Interviewer: The target is a UxaA family hydrolase from Variovorax: MKRSIRLAAEDNVAIAFEEIVPDDWVECASIALRASSLVPFGHKIALVDIPKGQPVFRYGVPIGFTLSDVPSGAHVHSHNLCTYFLDHQ

The starting nanobody is: QVQLQESGGGLVQPGGSLRLSCAASGSSISRYYVGWYRQAPGKQREPVAISARNGITAYAEPVKGRFTISRDNAQNKVYLQMNSLKPEDTAVYYCWLYNPRTHAASWGQGTQVTVSS

Predicted complex (target, then binder):
């Protein structure tokens, strides 16, 4: 299985710990999911279905929102994620 | 189950301010990410602001610097302070809670904000 890491328990994405190609089985903690797209090393993969306009969380931080429906196992990047302007206060 | 009720919408002139409130019942908002979405006529519903459980806030680009989200976990309320309002801010505004454990969202029924001269 290809490896990924969820940086915080609340995250709906994991970080690819190696290059993932379509149809790879990907492990994240105790969860296994099937990749539906190419996910480069260090990029995000969706752990659950993320409906259009919903936030993406990385390390518990709402880093942006989806521009389209993103199915579990899909690459999450600038083509389907619009970033928020964070306020750390 | 969580129920949400927005208030504070209305008609305001460009450059004006409004404060939206969202009262939650059925669960403590401390367990949730909270936020606001809006939907203008003929457009898709879009995110406006989010408050994470740890106090981090995030804003969509069109409202950054003008809108401020806050939460009051003790009163079980979420707020949106909207300043320097523009006609393009005209929309129905929805309170939103997100359960990070189940990845499920809850929505209010919405409050109308109209910005026009």
């Amino acid at each position: 299985m290809k490896r990924s890491i969820r940086l915080a328990a609340e995250d709906n994405v994991a970080i690819a710990f190696e290059e993932i190609v379509p149809d790879d089985w990907v492990e994240c903690a105790s969860i296994a999911l099937r990749a539906s797209s190419l996910v480069p090393f260090g990029h995000k993969i969706a752990l659950v279905d993320i409906p259009k306009g919903q936030p993406v969380f990385r390390y518990g931080v709402p880093i942006g929102f989806t521009l389209s429906d993103v199915p579990s196992g899909a690459h999450v990047h600038s083509h389907n994620l619009c970033t928020y302007f964070l306020d750390h206060q | 189950q969580v129920q949400l009720q927005e208030s504070g919408g209305g008609l305001v002139q460009p450059g004006g301010s409004l404060r939206l409130s969202c009262a939650a019942s059925g669960s403590s908002i401390s367990r949730y990410y909270v936020g606001w979405y809006r939907q203008a006529p003929g457009k898709q519903r879009e995110p406006v602001a989010i408050s994470a459980r740890n106090g981090i806030t995030a804003y969509a680009e069109p409202v950054k610097g003008r809108f401020t989200i806050s939460r009051d976990n003790a009163q079980n309320k979420v707020y949106l302070q909207m300043n320097s309002l523009k006609p393009e801010d005209t929309a129905v505004y929805y309170c939103w809670l997100y359960n990070p454990r189940t990845h499920a969202a809850s929505w209010g029924q919405g409050t109308q904000v109209t910005v026009s001269s």

Designer: All structures and binding effects here are computed predictions, not laboratory measurements.

Interviewer: Numbering each chain sequentially, the first candidate changes the binder by H103->Y + A105->S. What happens?

Designer: In CDR3, H103 rests against target N12 and V48, while A105 grazes target Q54. Predicted binding is about unchanged, so the start remains our template, the design each change builds on. Y103 keeps only V48, and S105 hydrogen-bonds to Q54 as binder W96 stops doing so, perhaps an even trade.

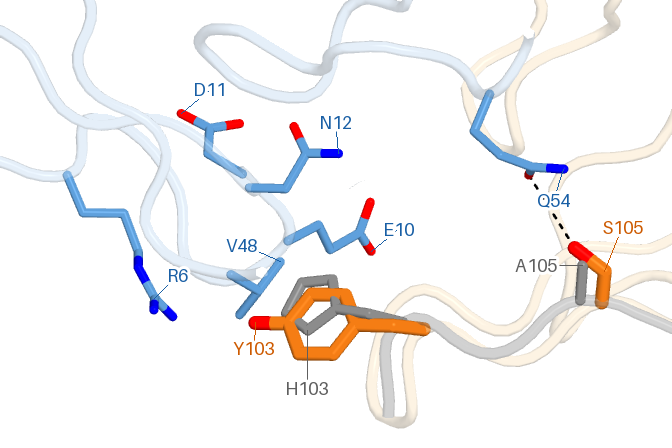
H103->Y + A105->S near target N12, V48 and Q54, with old side chains gray, new ones orange and target residues blue. These views use one predicted model apiece and draw its polar contacts as dashes; the text counts only contacts that most of the models share.

Interviewer: What about I56->D + Y59->H?

Designer: In CDR2, I56 brushes target V61, D87 and H88, and Y59 shares a backbone hydrogen bond with target F85. The pair is predicted to diminish binding. No reliable pose emerges, though aspartate might repel D87.

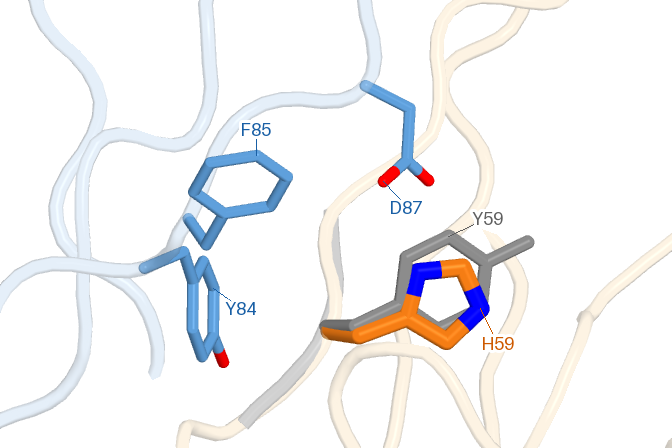
Y59->H beside target Y84, F85 and D87.

Interviewer: And H103->L?

Designer: This replaces the ring lying against target N12 and V48. The candidate is inferior by the score. Its placement is uncertain, but branched leucine may fit less well than a flat ring.

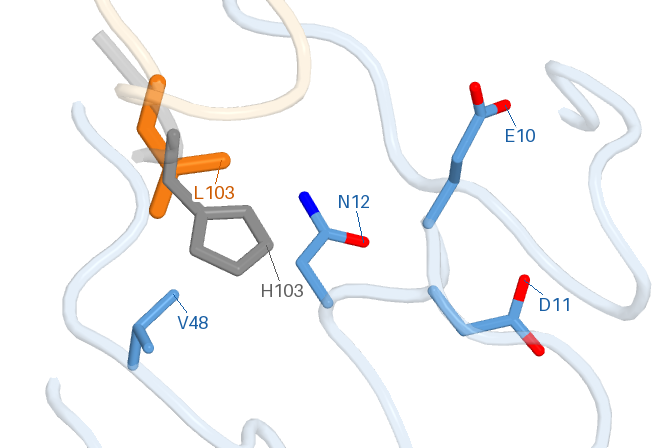
H103->L beside target N12 and V48.

Interviewer: How does A58->Y fare?

Designer: A58, in CDR2, touches target Y84 and L86. The change is predicted to boost binding and enters the template. Tyrosine keeps L86 and trades Y84 for target V61 and P62, plausibly covering more nonpolar surface. Elsewhere, binder E46 meets target F65, and binder Y33 stops leaning on target E10.

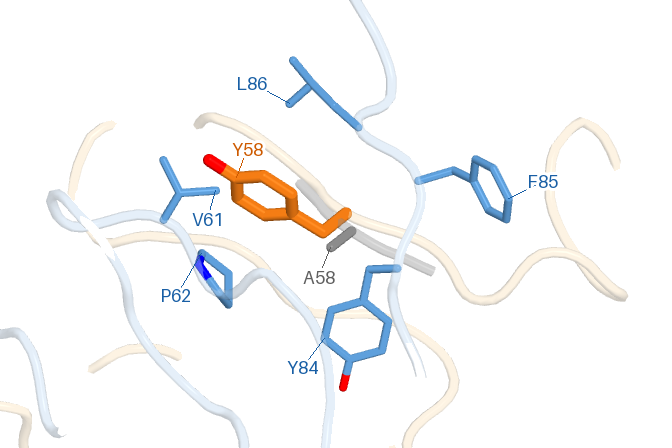
A58->Y among target V61, P62, Y84 and L86.

Interviewer: What does Y33->R + I50->Y do?

Designer: Y33, in CDR1, lies against target F57 and hydrogen-bonds to target E10 and the G60 backbone. I50, in CDR2, nestles among target P55, P62 and Y84. This candidate is predicted to bind far more weakly, with no dependable pose. Losing the ring at 33 or crowding position 50 could be responsible.

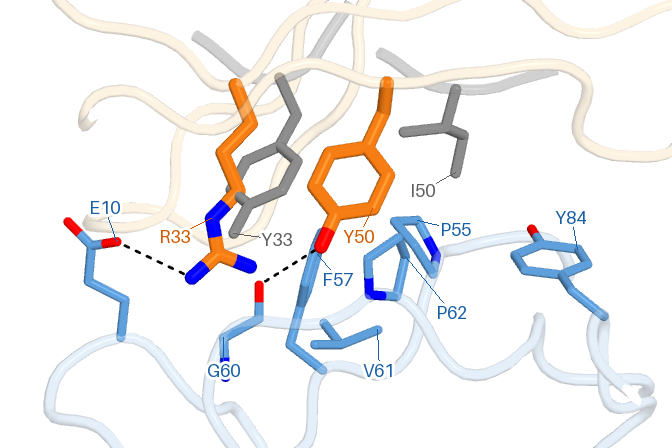
Y33->R + I50->Y with target E10, P55, F57 and P62.

Interviewer: And I50->A + Y98->F?

Designer: I50 covers target P55, P62 and Y84, while Y98, in CDR3, leans on target F57. By the score, the pair is far inferior. The complex is unresolved; alanine may leave a cavity, but the missing tyrosine hydroxyl could also matter.

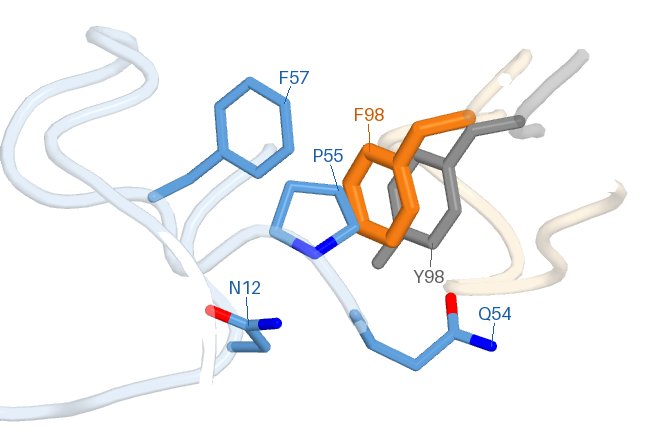
Y98->F near target N12, Q54 and F57.

Interviewer: What comes of Y58->K?

Designer: The template's Y58 contacts target V61, P62 and L86. Lysine is predicted to diminish binding. It lies along target F85, L86 and D87, while binder E46, P47 and E61 lose contact with target F65, Y84 and F85, respectively. Those framework losses may outweigh any attraction to D87.

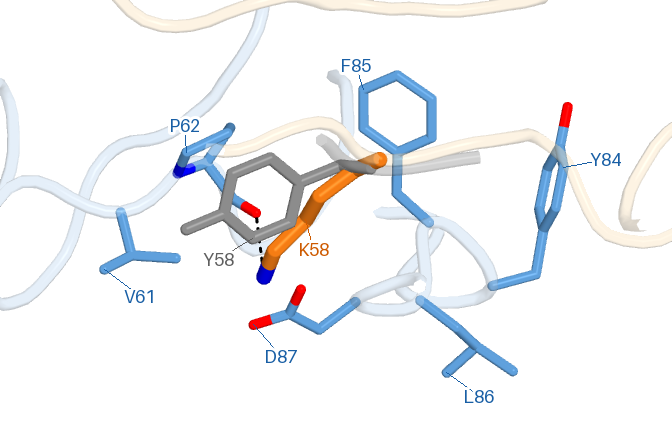
Y58->K with target V61, P62, L86 and D87.

Interviewer: How about I50->V?

Designer: This trims one carbon from the side chain touching target P55, P62 and Y84. Predicted binding is much weaker, and no trustworthy pose remains. Since the change stands alone, it suggests that this patch needs isoleucine's full reach.

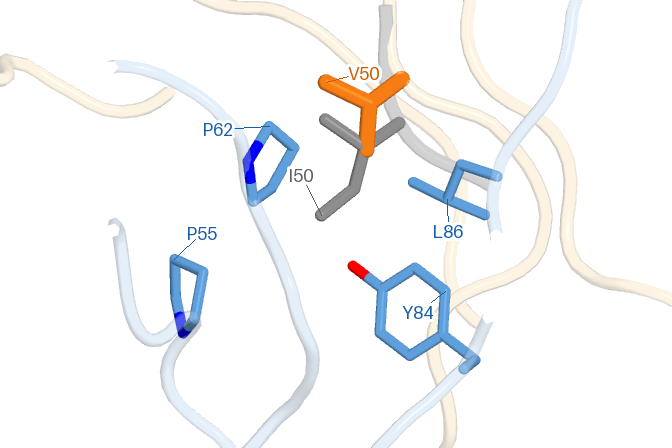
I50->V among target P55, P62 and Y84.

Interviewer: And I50->F + Y58->L?

Designer: Both old residues touch target P62, with I50 also on P55 and Y84, and Y58 on V61 and L86. The candidate is far inferior by the score and cannot be placed reliably. Both replacements are hydrophobic, so shape probably matters too.

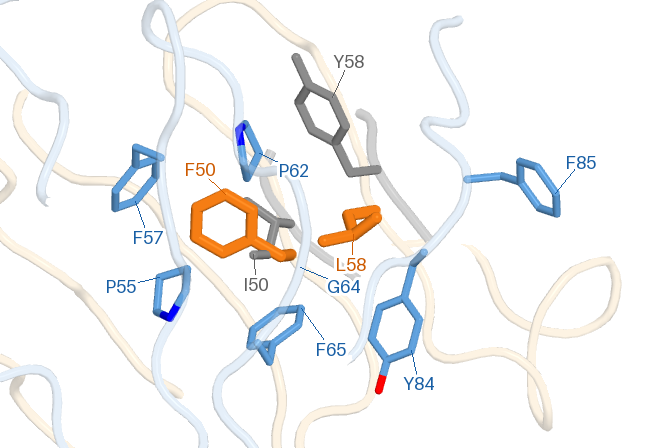
I50->F + Y58->L near target P55, P62 and Y84.

Interviewer: What happens with H103->M?

Designer: Histidine sits against target N12 and V48. Methionine is predicted to diminish binding sharply. Without a credible pose, I can only infer that a flexible chain substitutes poorly for a ring here.

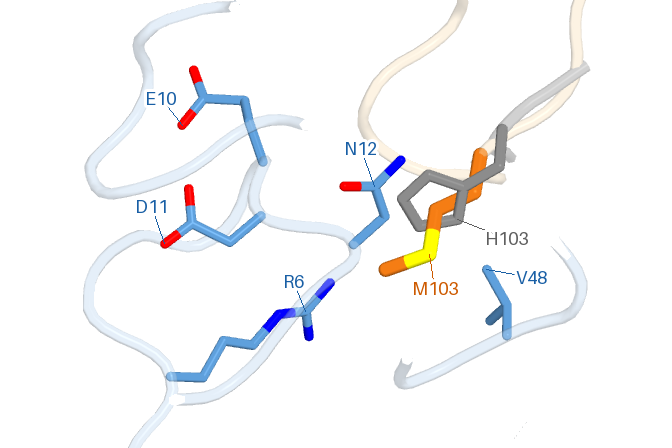
H103->M beside target N12 and V48.

Interviewer: What about Y33->W + R53->L?

Designer: Y33 contacts target E10, F57 and G60, and R53, in CDR2, forms a salt bridge with that same E10. The candidate is predicted to bind much more weakly. Its geometry is uncertain, but removing both hydroxyl and positive charge likely leaves the glutamate poorly partnered.

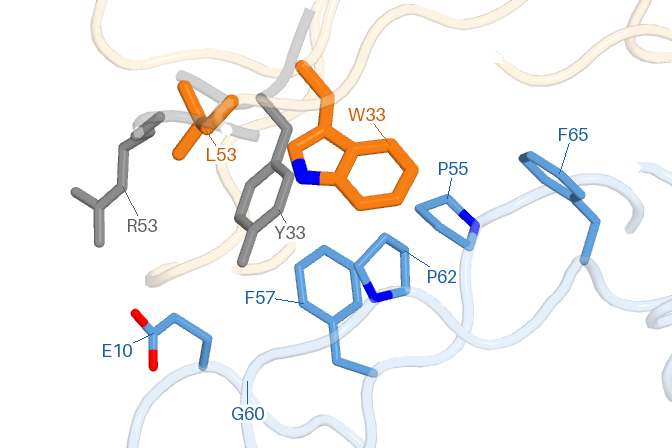
Y33->W + R53->L around target E10, F57 and G60.

Interviewer: And Y58->F + Y98->G?

Designer: Y58 rests on target V61, P62 and L86, and Y98 on target F57. The score rates this far inferior, and no convincing pose appears. Deleting the side chain at 98 may uncover F57 and loosen CDR3, although neither change is isolated.

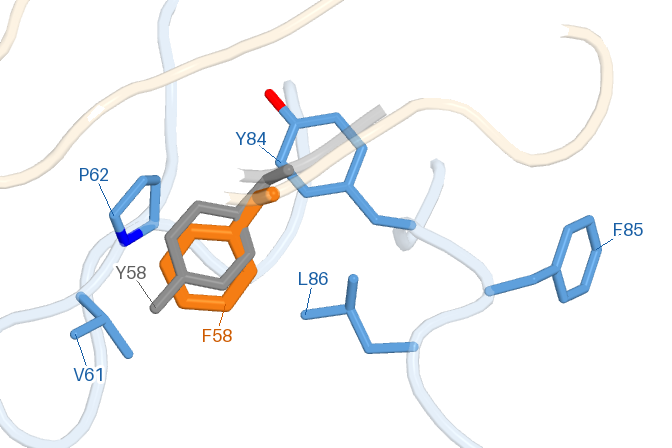
Y58->F near target V61, P62 and L86.

Interviewer: How does T57->I + Y98->L do?

Designer: T57, in CDR2, pairs its backbone with that of target D87, while Y98 meets target F57. Together, the changes are predicted to diminish binding greatly. The arrangement is unclear; disturbed backbone pairing or lost aromatic contact could explain it.

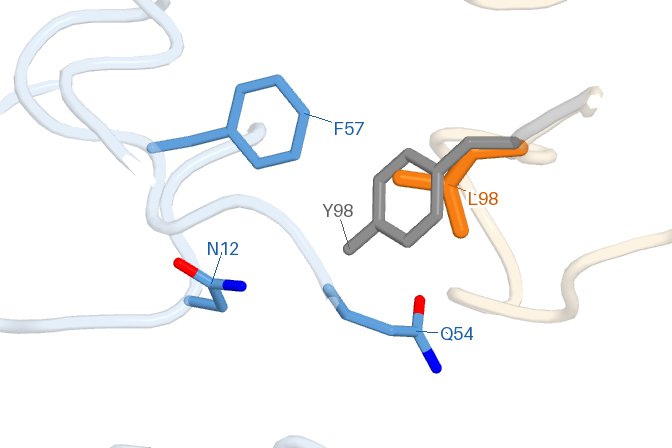
Y98->L, laid onto the earlier design's pose, near target N12, Q54 and F57.

Interviewer: And Y98->M?

Designer: Only the ring against target F57 is replaced. This candidate is predicted to bind far more weakly, without a settled pose. The position apparently needs something methionine lacks, perhaps a broad aromatic face.

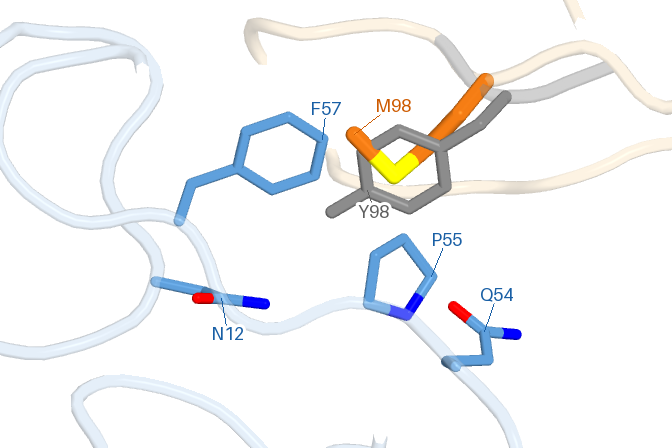
Y98->M beside target Q54, P55 and F57.

Interviewer: What does Y58->R bring?

Designer: Tyrosine spans target V61, P62 and L86. Arginine is inferior by the score. It touches target P62, Y84 and L86 and hydrogen-bonds to the P62 backbone, but binder E46 and P47 lose target F65 and Y84. As with lysine, a long charged chain may unsettle the neighboring framework contacts.

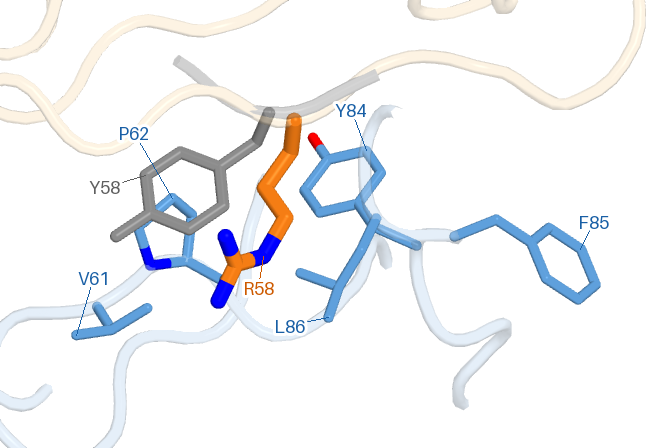
Y58->R among target P62, Y84 and L86.

Interviewer: How about Y33->T + P100->K?

Designer: Y33 engages target E10, F57 and G60, and P100, in CDR3, also touches E10. Predicted binding falls steeply. No pose is dependable, but threonine may be too short to reach tyrosine's partners, and lysine may alter the loop.

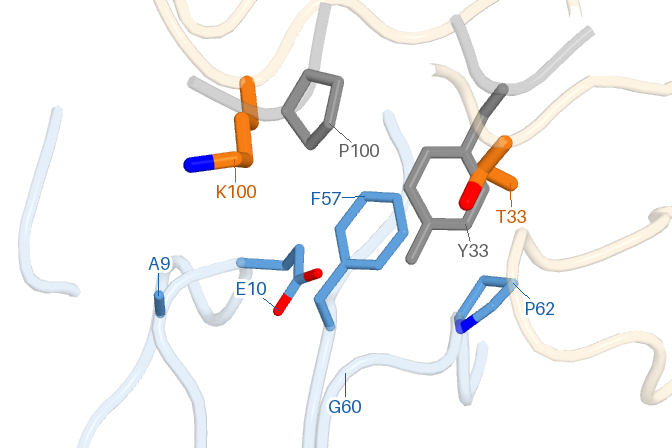
Y33->T + P100->K around target E10, F57 and G60.

Interviewer: And Y59->R + P100->H?

Designer: Y59 bonds to the backbone of target F85 and rests on target D87; P100 touches target E10. The pair is superior by the score and becomes the template. H100 keeps the E10 contact, while R59 only skims target F85, L86, D87 and Q89. These contacts don't explain the gain, though positive charge near D87 might help.

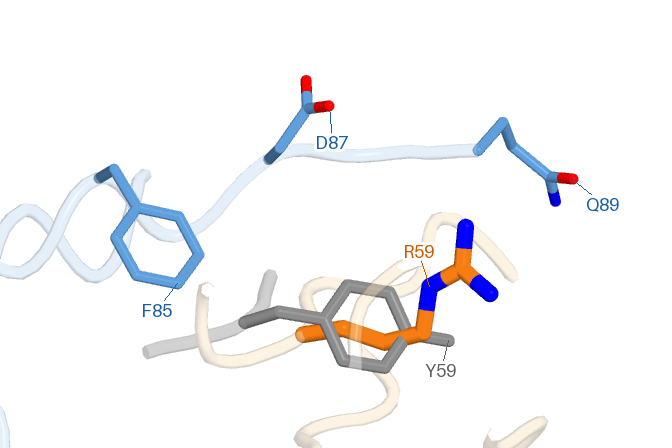
Y59->R beside target F85, D87 and Q89.

Interviewer: What happens with A105->S?

Designer: A105 makes only glancing contact with target Q54. Serine is predicted to diminish binding, so the template stays. It too merely grazes Q54, leaving no evident structural reason.

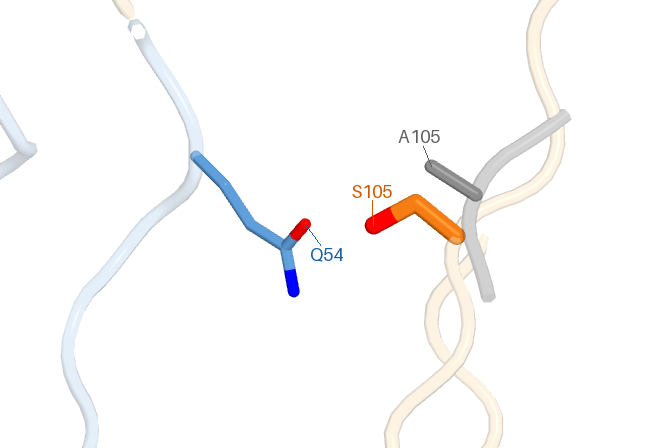
A105->S beside target Q54.

Interviewer: And Y58->A + A105->S?

Designer: Y58 lies on target V61, P62 and L86, and A105 brushes target Q54. This candidate is predicted to bind far more tightly and becomes the template. A58 settles against target Y84 and L86, and S105 now hydrogen-bonds to Q54. Binder Y37 and I50 gain contact with target G53 and Y84, and binder Q44 hydrogen-bonds to target K52. Meanwhile, binder I56, A60 and K64 release target H88, Y84 and D87.

Since serine alone is inferior, restoring alanine makes the difference in this setting, despite tyrosine's earlier advantage. The smaller residue may let the binder shift until S105 reaches Q54.

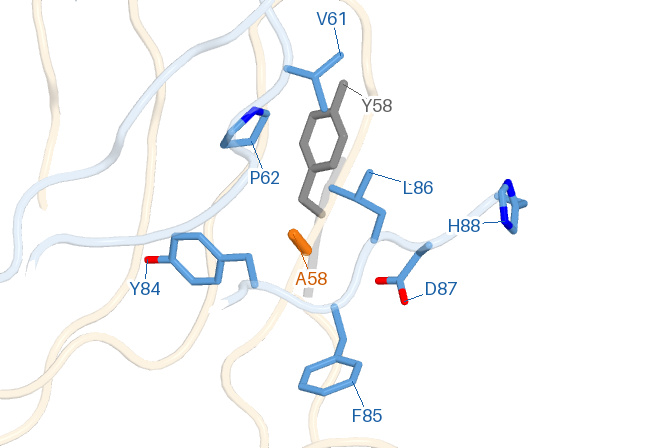
Y58->A among target V61, P62, Y84 and L86.

Interviewer: Which design is best overall?

Designer: That last candidate, far superior to the start by the score, with a confidently predicted interface. It carries Y59->R + P100->H + A105->S: QVQLQESGGGLVQPGGSLRLSCAASGSSISRYYVGWYRQAPGKQREPVAISARNGITARAEPVKGRFTISRDNAQNKVYLQMNSLKPEDTAVYYCWLYNHRTHASSWGQGTQVTVSS

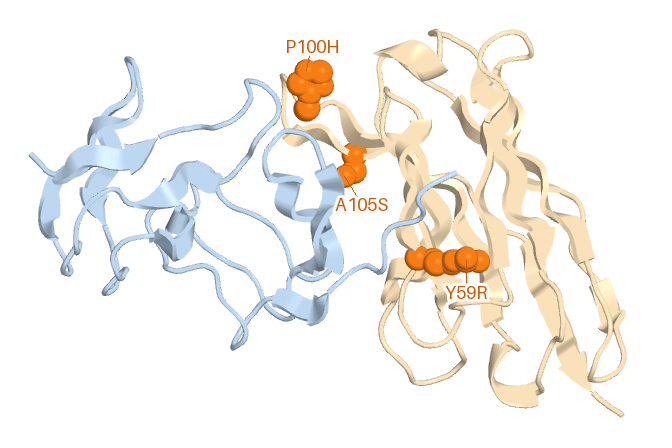
The whole final complex, with the target pale blue, the binder pale orange and side chains differing from the start as orange spheres.

Interviewer: So what does this target want from a binder?

Designer: The predictions favor closely fitted side chains: isoleucine at 50 against target P55, P62 and Y84, tyrosine at 98 against target F57, and a ring such as histidine at 103 by target V48. Single changes support those most directly. They also favor keeping binder Y33 and R53 as hydrogen-bonding and charged partners of target E10, with binder H100 alongside, though that evidence comes from paired changes.

In the final model, binder T57 and R59 pair backbones with target D87 and F85, and R59 adds a salt bridge to D87. The binder's framework contributes through Y37, Q44, P47, E61 and K64. Position 58 depends on context: tyrosine is favored in the starting design, but alanine once R59, H100 and S105 are present.

The predictions argue against resizing I50, replacing the rings at 98 or 103 with nonaromatic chains, putting long positive side chains at 58, or stripping target E10 of its partners.